The site on this LuxR family transcriptional regulator from Catenovulum poses a mixed chemical problem. Helical leucines, a valine and a phenylalanine lie alongside charged side chains and loops at both ends of the sequence, which may be just one domain of the protein. A binder has to cover nonpolar surface without leaving charges or backbone groups stranded.

Target sequence: MLKGLQLLTQREKQVVELILKGYSNKKIANILYVSERTIKFHCSNIYAKCEVGNRNQLFSLLSPSVRIVV

Starting antibody Fv: VH: QVQLQETGGGLVQPGGSMKISCVTSGFFFIVYYMSWVRQSPGKGLEWVAEIQTEARGGTTYYAPSVKGRFTVSRDDSQNMVYLQMNNLRAEDTGIYYCAQFDAYLQYYDYWGQGTTVTVSS VL: DIVLTQTPLTLPVSPGQRATISCRASQSLLYKGKNLLNWYQQKPGQPPKLLVHAASKLESGVPARFSGSGSGTDFTLTIHPVEPEDFATYYCQQVLSIPLTFGGGTKLEIK

The predicted pose of the binder on its target:
């Protein structure tokens, strides 16, 4: 699952980092000095490489909650 | 190439303080939990501390033997992990490994070579 | 805390033989259908290296002569046939609950 991250370009990693901070595509576009259409294109490639269908699934993949305190 | 390298170990007196560091490269640091695991001839492998990702709130956990004395931290911009160790005791002596924890699959994938901390008079 | 008891502490074998290493947990490691137990190999002067995760999932690049089995509280690492490069110390680890804990280790030695 996390092996798909090895396929990400540096730009795609920047987009993932900003997604994990909770930023919208519009805000990510402003931060990276590109169009919102360009961010949607990067997101589509990220979802394909990570084998997820959408932003919520990407967040669940990359932010798992696994600690059980017994 | 995945690399983890610990630095900052050495000799310290009981009651003293020391900070060790781990420099990482070759993997997407911000999506991995990072841990410190130590090893000594008398006690084998002992998990010491974990720091989770920013997406998980930067949450930290500690072994009972070090809680209150040790602080783990990370710098995602520099791909660094740190362990601040205060009020050191003889039983803290050992090799300290920095290890990358895959939180999805739940194992330590990559480890550094370790840095030796010796707590002795 | 979950205690992991490994047996034997030292296991002398000859190359070509079967080695069987046991790890017993003080409580079940089964969570949502997954046994949260890992096996690591450590050679002198090196950090541990992952062999098996989820009790039975062999890590990529690990030779097929290694296998993990067991469920709940009783787990086994099997090496067959033992090769000269397999003489090392083996550790089990639970990742069910904090504090994460390791077994005491089993040293595989040439007979």
């Amino acid at each position: 699952m996390l092996k798909g991250l090895q396929l990400l370009t540096q730009r795609e990693k920047q987009v993932v980092e900003l997604i994990l901070k909770g930023y919208s595509n519009k805000k990510i576009a402003n931060i990276l000095y590109v169009s919102e259409r360009t961010i949607k294109f990067h997101c589509s490639n990220i979802y394909a490489k990570c084998e997820v269908g959408n932003r919520n699934q990407l967040f669940s993949l990359l932010s798992p909650s696994v600690r059980i305190v017994v | 190439q995945v690399q983890l390298q610990e630095t900052g170990g050495g000799l310290v007196q009981p009651g003293g303080s020391m900070k060790i560091s781990c420099v990482t490269s070759g993997f997407f640091f911000i999506v991995y939990y990072m841990s410190w695991v130590r090893q000594s001839p008398g006690k084998g492998l002992e998990w010491v501390a974990e720091i989770q990702t920013e997406a998980r709130g930067g949450t930290t956990y500690y072994a009972p033997s070090v809680k209150g004395r040790f602080t783990v931290s990370r710098d995602d911009s520099q791909n660094m992990v740190y362990l601040q160790m205060n009020n050191l005791r003889a039983e803290d002596t050992g090799i300290y490994y920095c290890a990358q924890f895959d939180a999805y699959l739940q194992y330590y994938d990559y480890w550094g070579q370790g840095t030796t901390v010796t707590v002795s008079s | 805390d979950i205690v992991l008891t490994q047996t034997p502490l030292t296991l002398p074998v000859s190359p070509g033989q079967r080695a069987t290493i046991s790890c017993r947990a003080s409580q079940s490691l089964l969570y949502k259908g997954k046994n949260l137990l890992n096996w690591y190999q450590q050679k002198p002067g090196q950090p541990p290296k992952l062999l098996v995760h989820a009790a039975s999932k062999l890590e990529s690049g690990v030779p097929a002569r290694f296998s993990g089995s067991g469920s709940g509280t009783d787990f086994t690492l099997t090496i067959h046939p033992v090769e000269p490069e397999d003489f090392a110390t083996y550790y089990c680890q639970q990742v069910l609950s904090i504090p994460l804990t390791f077994g005491g280790g089993t040293k595989l030695e040439i007979k």

All structures here are predictions, and every verdict on binding is calculated from them, not measured. H: and L: mark the antibody's heavy and light chains, target residues carry no prefix, and numbering is sequential along each chain. The parent is the best design so far.

## Mutant 1: a small residue in CDR-H3

H:A103→L enlarges an alanine that only grazes P64 and V66. Predicted affinity falls sharply, and the complex can no longer be modelled reliably. The likely reason is that leucine needs more room than the target's C-terminal loop leaves here.

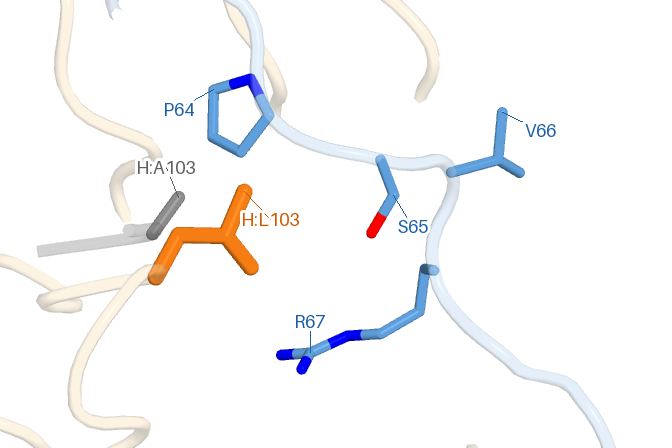
H:A103→L near P64, V66 and R67, with the old side chain gray, the new one orange and target residues blue. Each close-up shows one of several predicted models, with close polar atoms joined by dashes; the text counts only contacts that most of the models share.

## Mutant 2: aromatics in CDR-H1

In H:F28→W/H:I30→Y, the original phenylalanine rests against L5, K13 and V16, and the isoleucine against E17. The calculation favors the pair, which becomes the parent.

H:W28 keeps K13 and V16, trades L5 for L8, and both touches and hydrogen-bonds to E17. H:Y30 reaches L20 as well as E17. Elsewhere, H:Y32 leaves L2 and L:I98 loses a backbone hydrogen bond to I68. Large rings with polar groups plausibly suit this partly charged helix, though the two contributions cannot be separated.

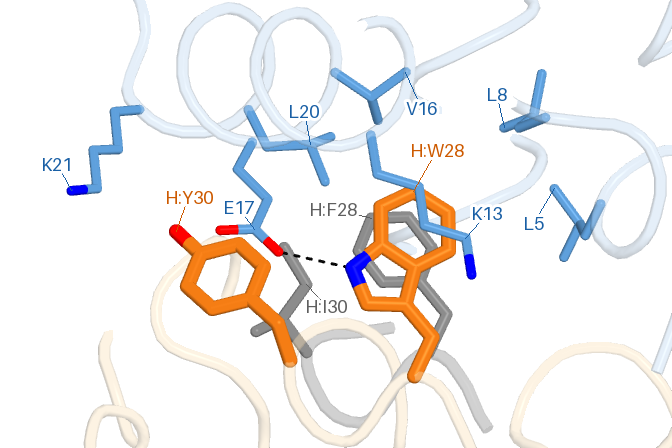
H:F28→W/H:I30→Y with L5, L8, K13, V16, E17 and L20.

## Mutant 3: an acid in CDR-L3

L:I98→D replaces an isoleucine that lies against R67. Predicted affinity falls. The aspartate does form a salt bridge with R67, but that arginine has had H:E50 as a partner from the start. A second acid may not repay the cost of shedding water and giving up nonpolar surface.

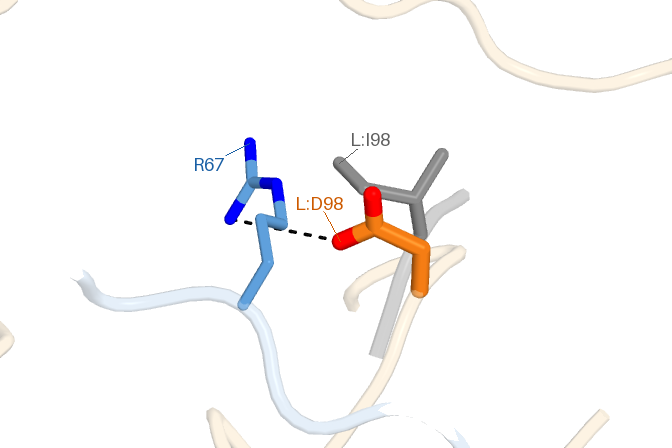
L:I98→D beside R67.

## Mutant 4: two light contacts

H:V31→K/L:S97→N alters a CDR-H1 valine that brushes L20 and L62 and a CDR-L3 serine that brushes I68 and V70. The mutant is strongly disfavored by the calculation and yields no dependable structure. A lysine facing two leucines is a plausible cause, but the asparagine could contribute.

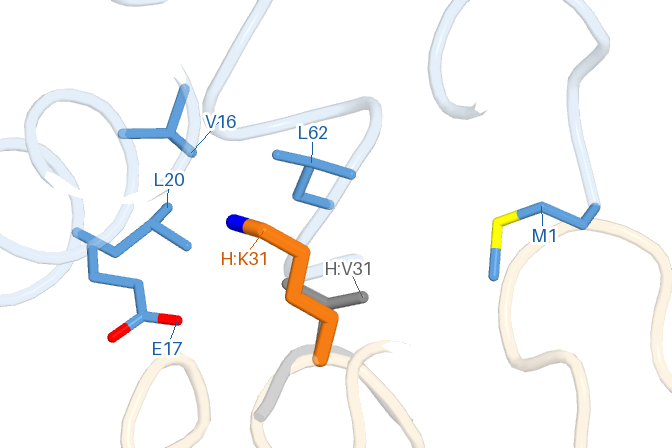
H:V31→K, laid onto the parent's pose, near L20 and L62.

## Mutant 5: a tyrosine near the N-terminus

H:Y32→S removes a CDR-H1 ring that now leans on M1. Predicted affinity rises, and the serine is carried forward.

Serine makes no lasting contact with the target. The gains appear in CDR-H2, where H:E54 forms a salt bridge with K21 and H:A55 meets F59. Removing the ring may let the antibody settle into a closer fit.

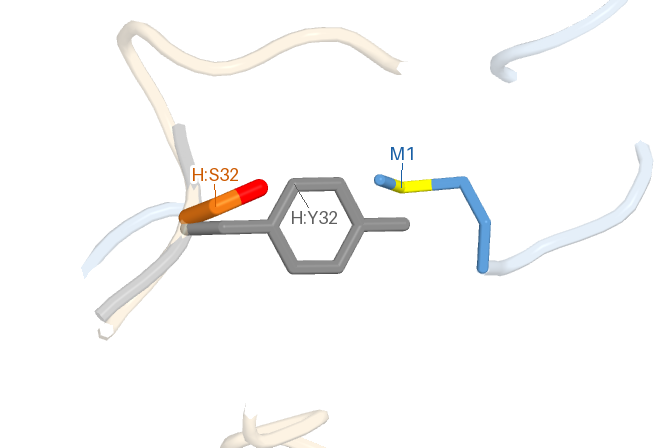
H:Y32→S beside M1.

## Mutant 6: aliphatics in two heavy-chain loops

H:W28→L/H:A103→V changes the tryptophan that spans L8, K13, V16 and E17, along with the alanine now resting on P64. A steep fall in predicted affinity follows, with no trustworthy pose. Leucine cannot donate the hydrogen bond to E17, and valine may crowd P64, as leucine presumably did there. Either could be responsible.

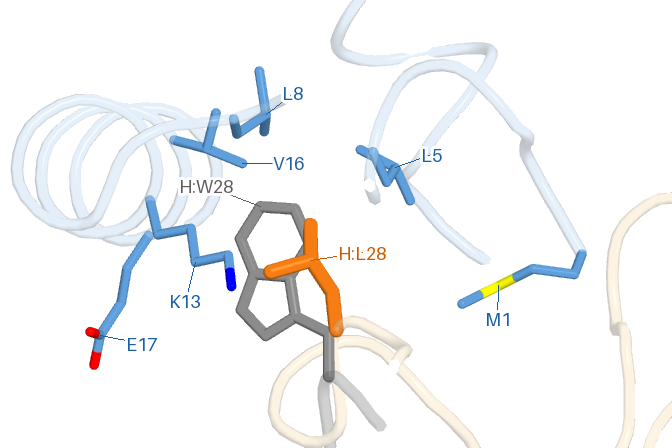
H:W28→L with L8, K13, V16 and E17.

## Mutant 7: two alanines

H:A55→R/H:A103→V enlarges the residues touching F59 and P64, respectively. The calculation strongly disfavors the result and cannot place the antibody with confidence. Arginine may be too long or too charged for its spot, but the valine prevents a separate verdict. All three mutants with a larger residue at H:103 have lost their pose.

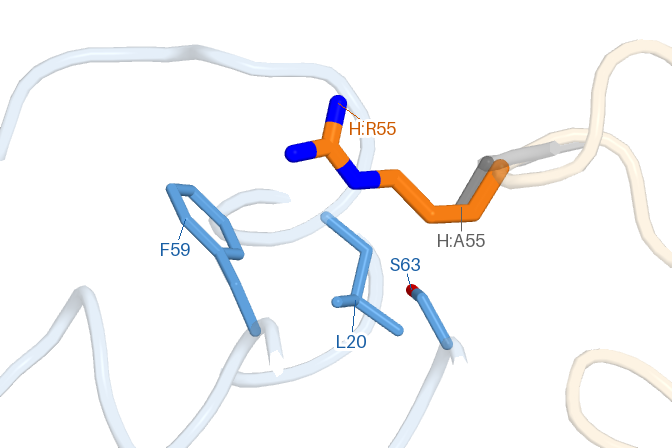
H:A55→R near L20, F59 and S63.

## Mutant 8: a leucine isomer

L:L96→I reshapes a CDR-L3 residue in marginal contact with I68. Predicted affinity is essentially unchanged, so the parent stays. Isoleucine has no consistent target contact, and a hydrogen bond from H:D109 to the M1 backbone, present in the parent, disappears. Neither interaction seems to carry much weight.

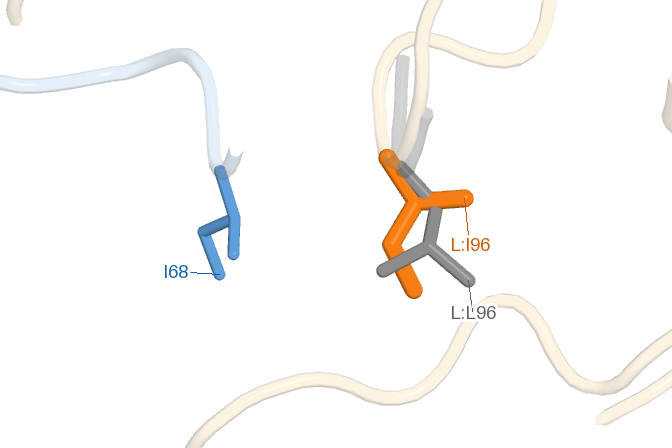
L:L96→I beside I68.

## Mutant 9: two new charges

H:V31→D/H:A55→K places an acid where valine skims L20 and L62, and a base where alanine meets F59. Predicted affinity drops steeply, and no reliable complex emerges. Charges of both signs at H:31, and both bases at H:55, now appear in heavily disfavored mutants. None was tested alone, but the pattern suggests that this nonpolar patch accommodates charge poorly.

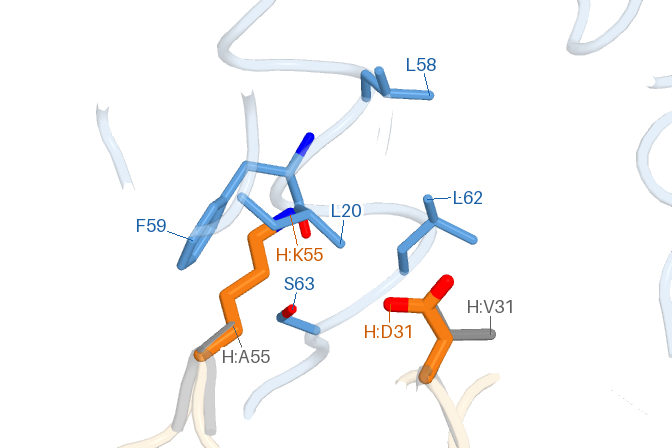
H:V31→D/H:A55→K, laid onto the parent's pose, near L20, F59 and L62.

## Mutant 10: two conservative trims

H:Y30→F/H:Q106→N takes the hydroxyl from the ring on E17 and L20 and shortens the CDR-H3 glutamine on V66. The pair is strongly disfavored by the calculation.

Phenylalanine keeps both contacts and adds K21, while asparagine scarcely reaches V66. H:E54 still touches K21 but loses the salt bridge, framework residue H:Y61 shifts from R67 to V69, and H:D109 releases M1. The lost ion pair and weaker V66 contact could explain the fall, though neither mutation can be singled out.

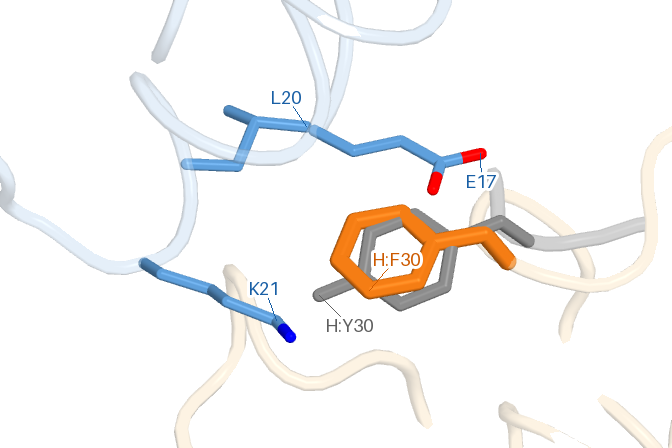
H:Y30→F with E17, L20 and K21.

## Mutant 11: a hydroxyl in CDR-H3

H:Y110→F modifies a tyrosine that only just reaches M1. Predicted affinity holds level, and the parent is retained. Phenylalanine makes no persistent target contact, suggesting that the hydroxyl adds little.

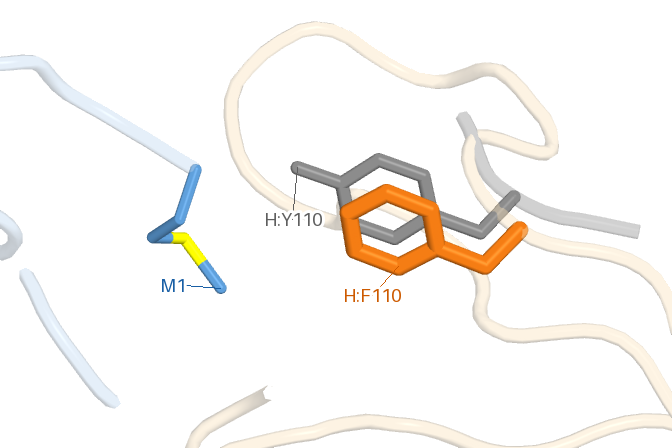
H:Y110→F beside M1.

## Mutant 12: the arginine's neighbors

H:F101→M/L:I98→V changes two residues, in CDR-H3 and CDR-L3, that flank R67. The calculation shows no clear preference, and neither is kept.

Valine maintains its contact, while methionine largely withdraws. H:Q106 gains a hydrogen bond to R67, and L:L96 a backbone hydrogen bond to I68, perhaps offsetting the lost ring. Unlike aspartate, valine preserves the nonpolar character of L:98.

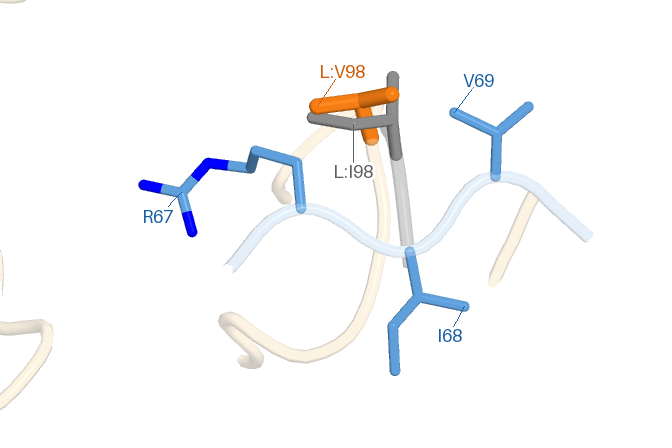
L:I98→V with R67, I68 and V69.

## Mutant 13: a ring and an acid

H:W28→L/H:D109→V removes the tryptophan's contacts with L8, K13, V16 and E17 and the CDR-H3 aspartate's hydrogen bond to the M1 backbone. Predicted affinity falls a long way, leaving no credible pose. Because mutant 8 lost the M1 bond without penalty, suspicion rests more on the tryptophan's removal, although valine might also disturb CDR-H3.

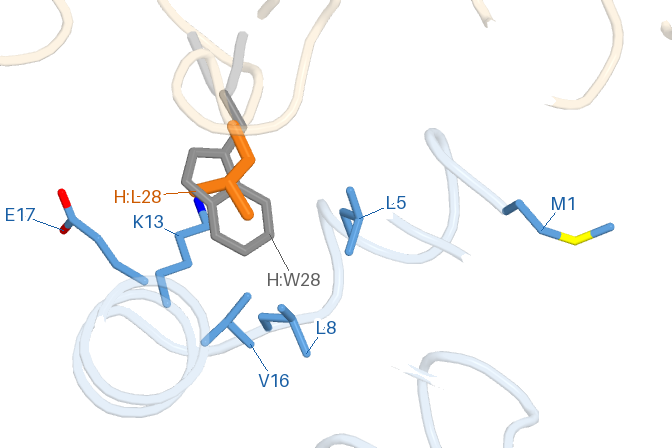
H:W28→L with L8, K13, V16, E17 and nearby M1.

## Mutant 14: a charge reversal

H:E54→K reverses the charge of the residue paired with K21. This single mutation is heavily disfavored by the calculation. The lysine finds no stable partner on the target, and the H:D109 bond to M1 also goes. Exchanging attraction to K21 for repulsion is the likely cause, consistent with the salt bridge's appearance in mutant 5 and loss in mutant 10.

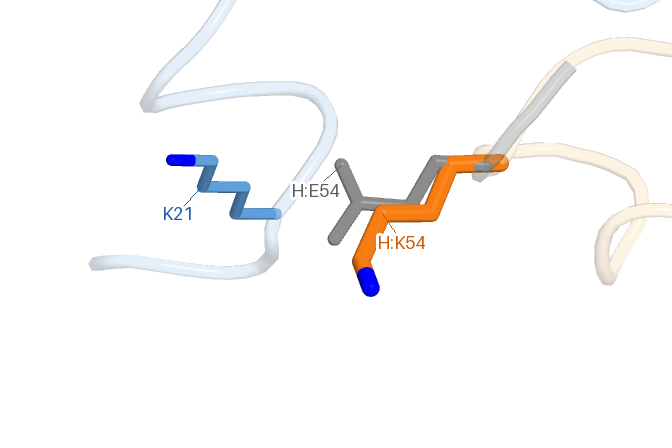
H:E54→K beside K21.

## Mutant 15: two rings in CDR-H3

H:F101→L/H:Y104→Q replaces the phenylalanine against R67 and the tyrosine against L2 and L61. Predicted affinity rises, making this the new parent.

Glutamine keeps the L2 contact and hydrogen-bonds to the L61 backbone. Leucine hardly touches R67, but H:Q106 now hydrogen-bonds to that arginine, as it did with methionine at H:101, so removing the ring may open access. The H:D109 bond to M1 is lost. The new polar contacts probably account for the gain, which belongs to the pair.

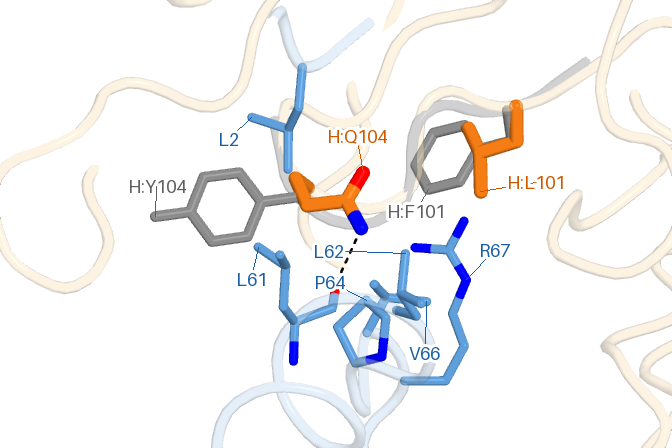
H:F101→L/H:Y104→Q with L2, L61, P64, V66 and R67.

## What the target wants

The best design overall is mutant 15, carrying H:F28→W/H:I30→Y/H:Y32→S/H:F101→L/H:Y104→Q. Its predicted affinity is far above that of the starting antibody, and its interface is modelled with confidence.

Final sequence: VH: QVQLQETGGGLVQPGGSMKISCVTSGFWFYVSYMSWVRQSPGKGLEWVAEIQTEARGGTTYYAPSVKGRFTVSRDDSQNMVYLQMNNLRAEDTGIYYCAQLDAQLQYYDYWGQGTTVTVSS VL: DIVLTQTPLTLPVSPGQRATISCRASQSLLYKGKNLLNWYQQKPGQPPKLLVHAASKLESGVPARFSGSGSGTDFTLTIHPVEPEDFATYYCQQVLSIPLTFGGGTKLEIK

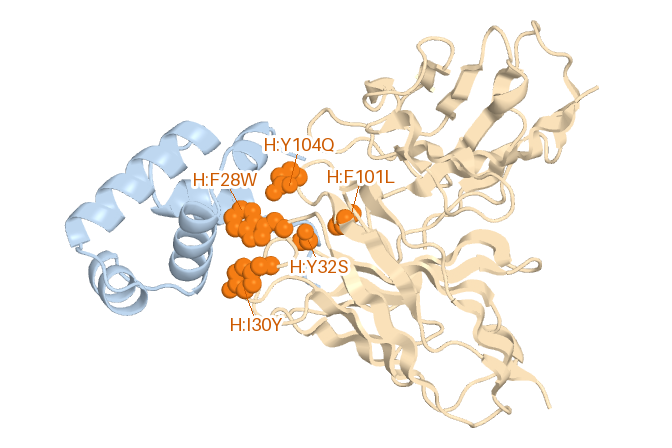
The final complex, with the target pale blue, the binder pale orange and side chains that differ from the start as orange spheres.

Along the helical surface from K13 to K21, the predictions favor tryptophan at H:28 and tyrosine at H:30, which cover nonpolar atoms around E17, and an acid at H:54 to pair with K21. Serine is preferred to tyrosine at H:32. Small, uncharged residues look safest at H:31 and H:55, facing L20, L62 and F59.

Toward the C-terminus, they favor alanine at H:103 against P64, with hydrogen bonds from H:Y33 and H:Q104 to the backbones of P64 and L61. In the best model, R67 takes a salt bridge from H:E50, a hydrogen bond from H:Q106 and nonpolar contact from H:Y61, L:I98 and L:L100. Positions L:96 and H:110 tolerate conservative changes.

The calculations argue against bulk at H:103, a positive charge at H:54 and an acid at L:98. On evidence from paired mutations only, they also discourage leucine at H:28, charge at H:31 or H:55, and trimming H:Y30 and H:Q106 together.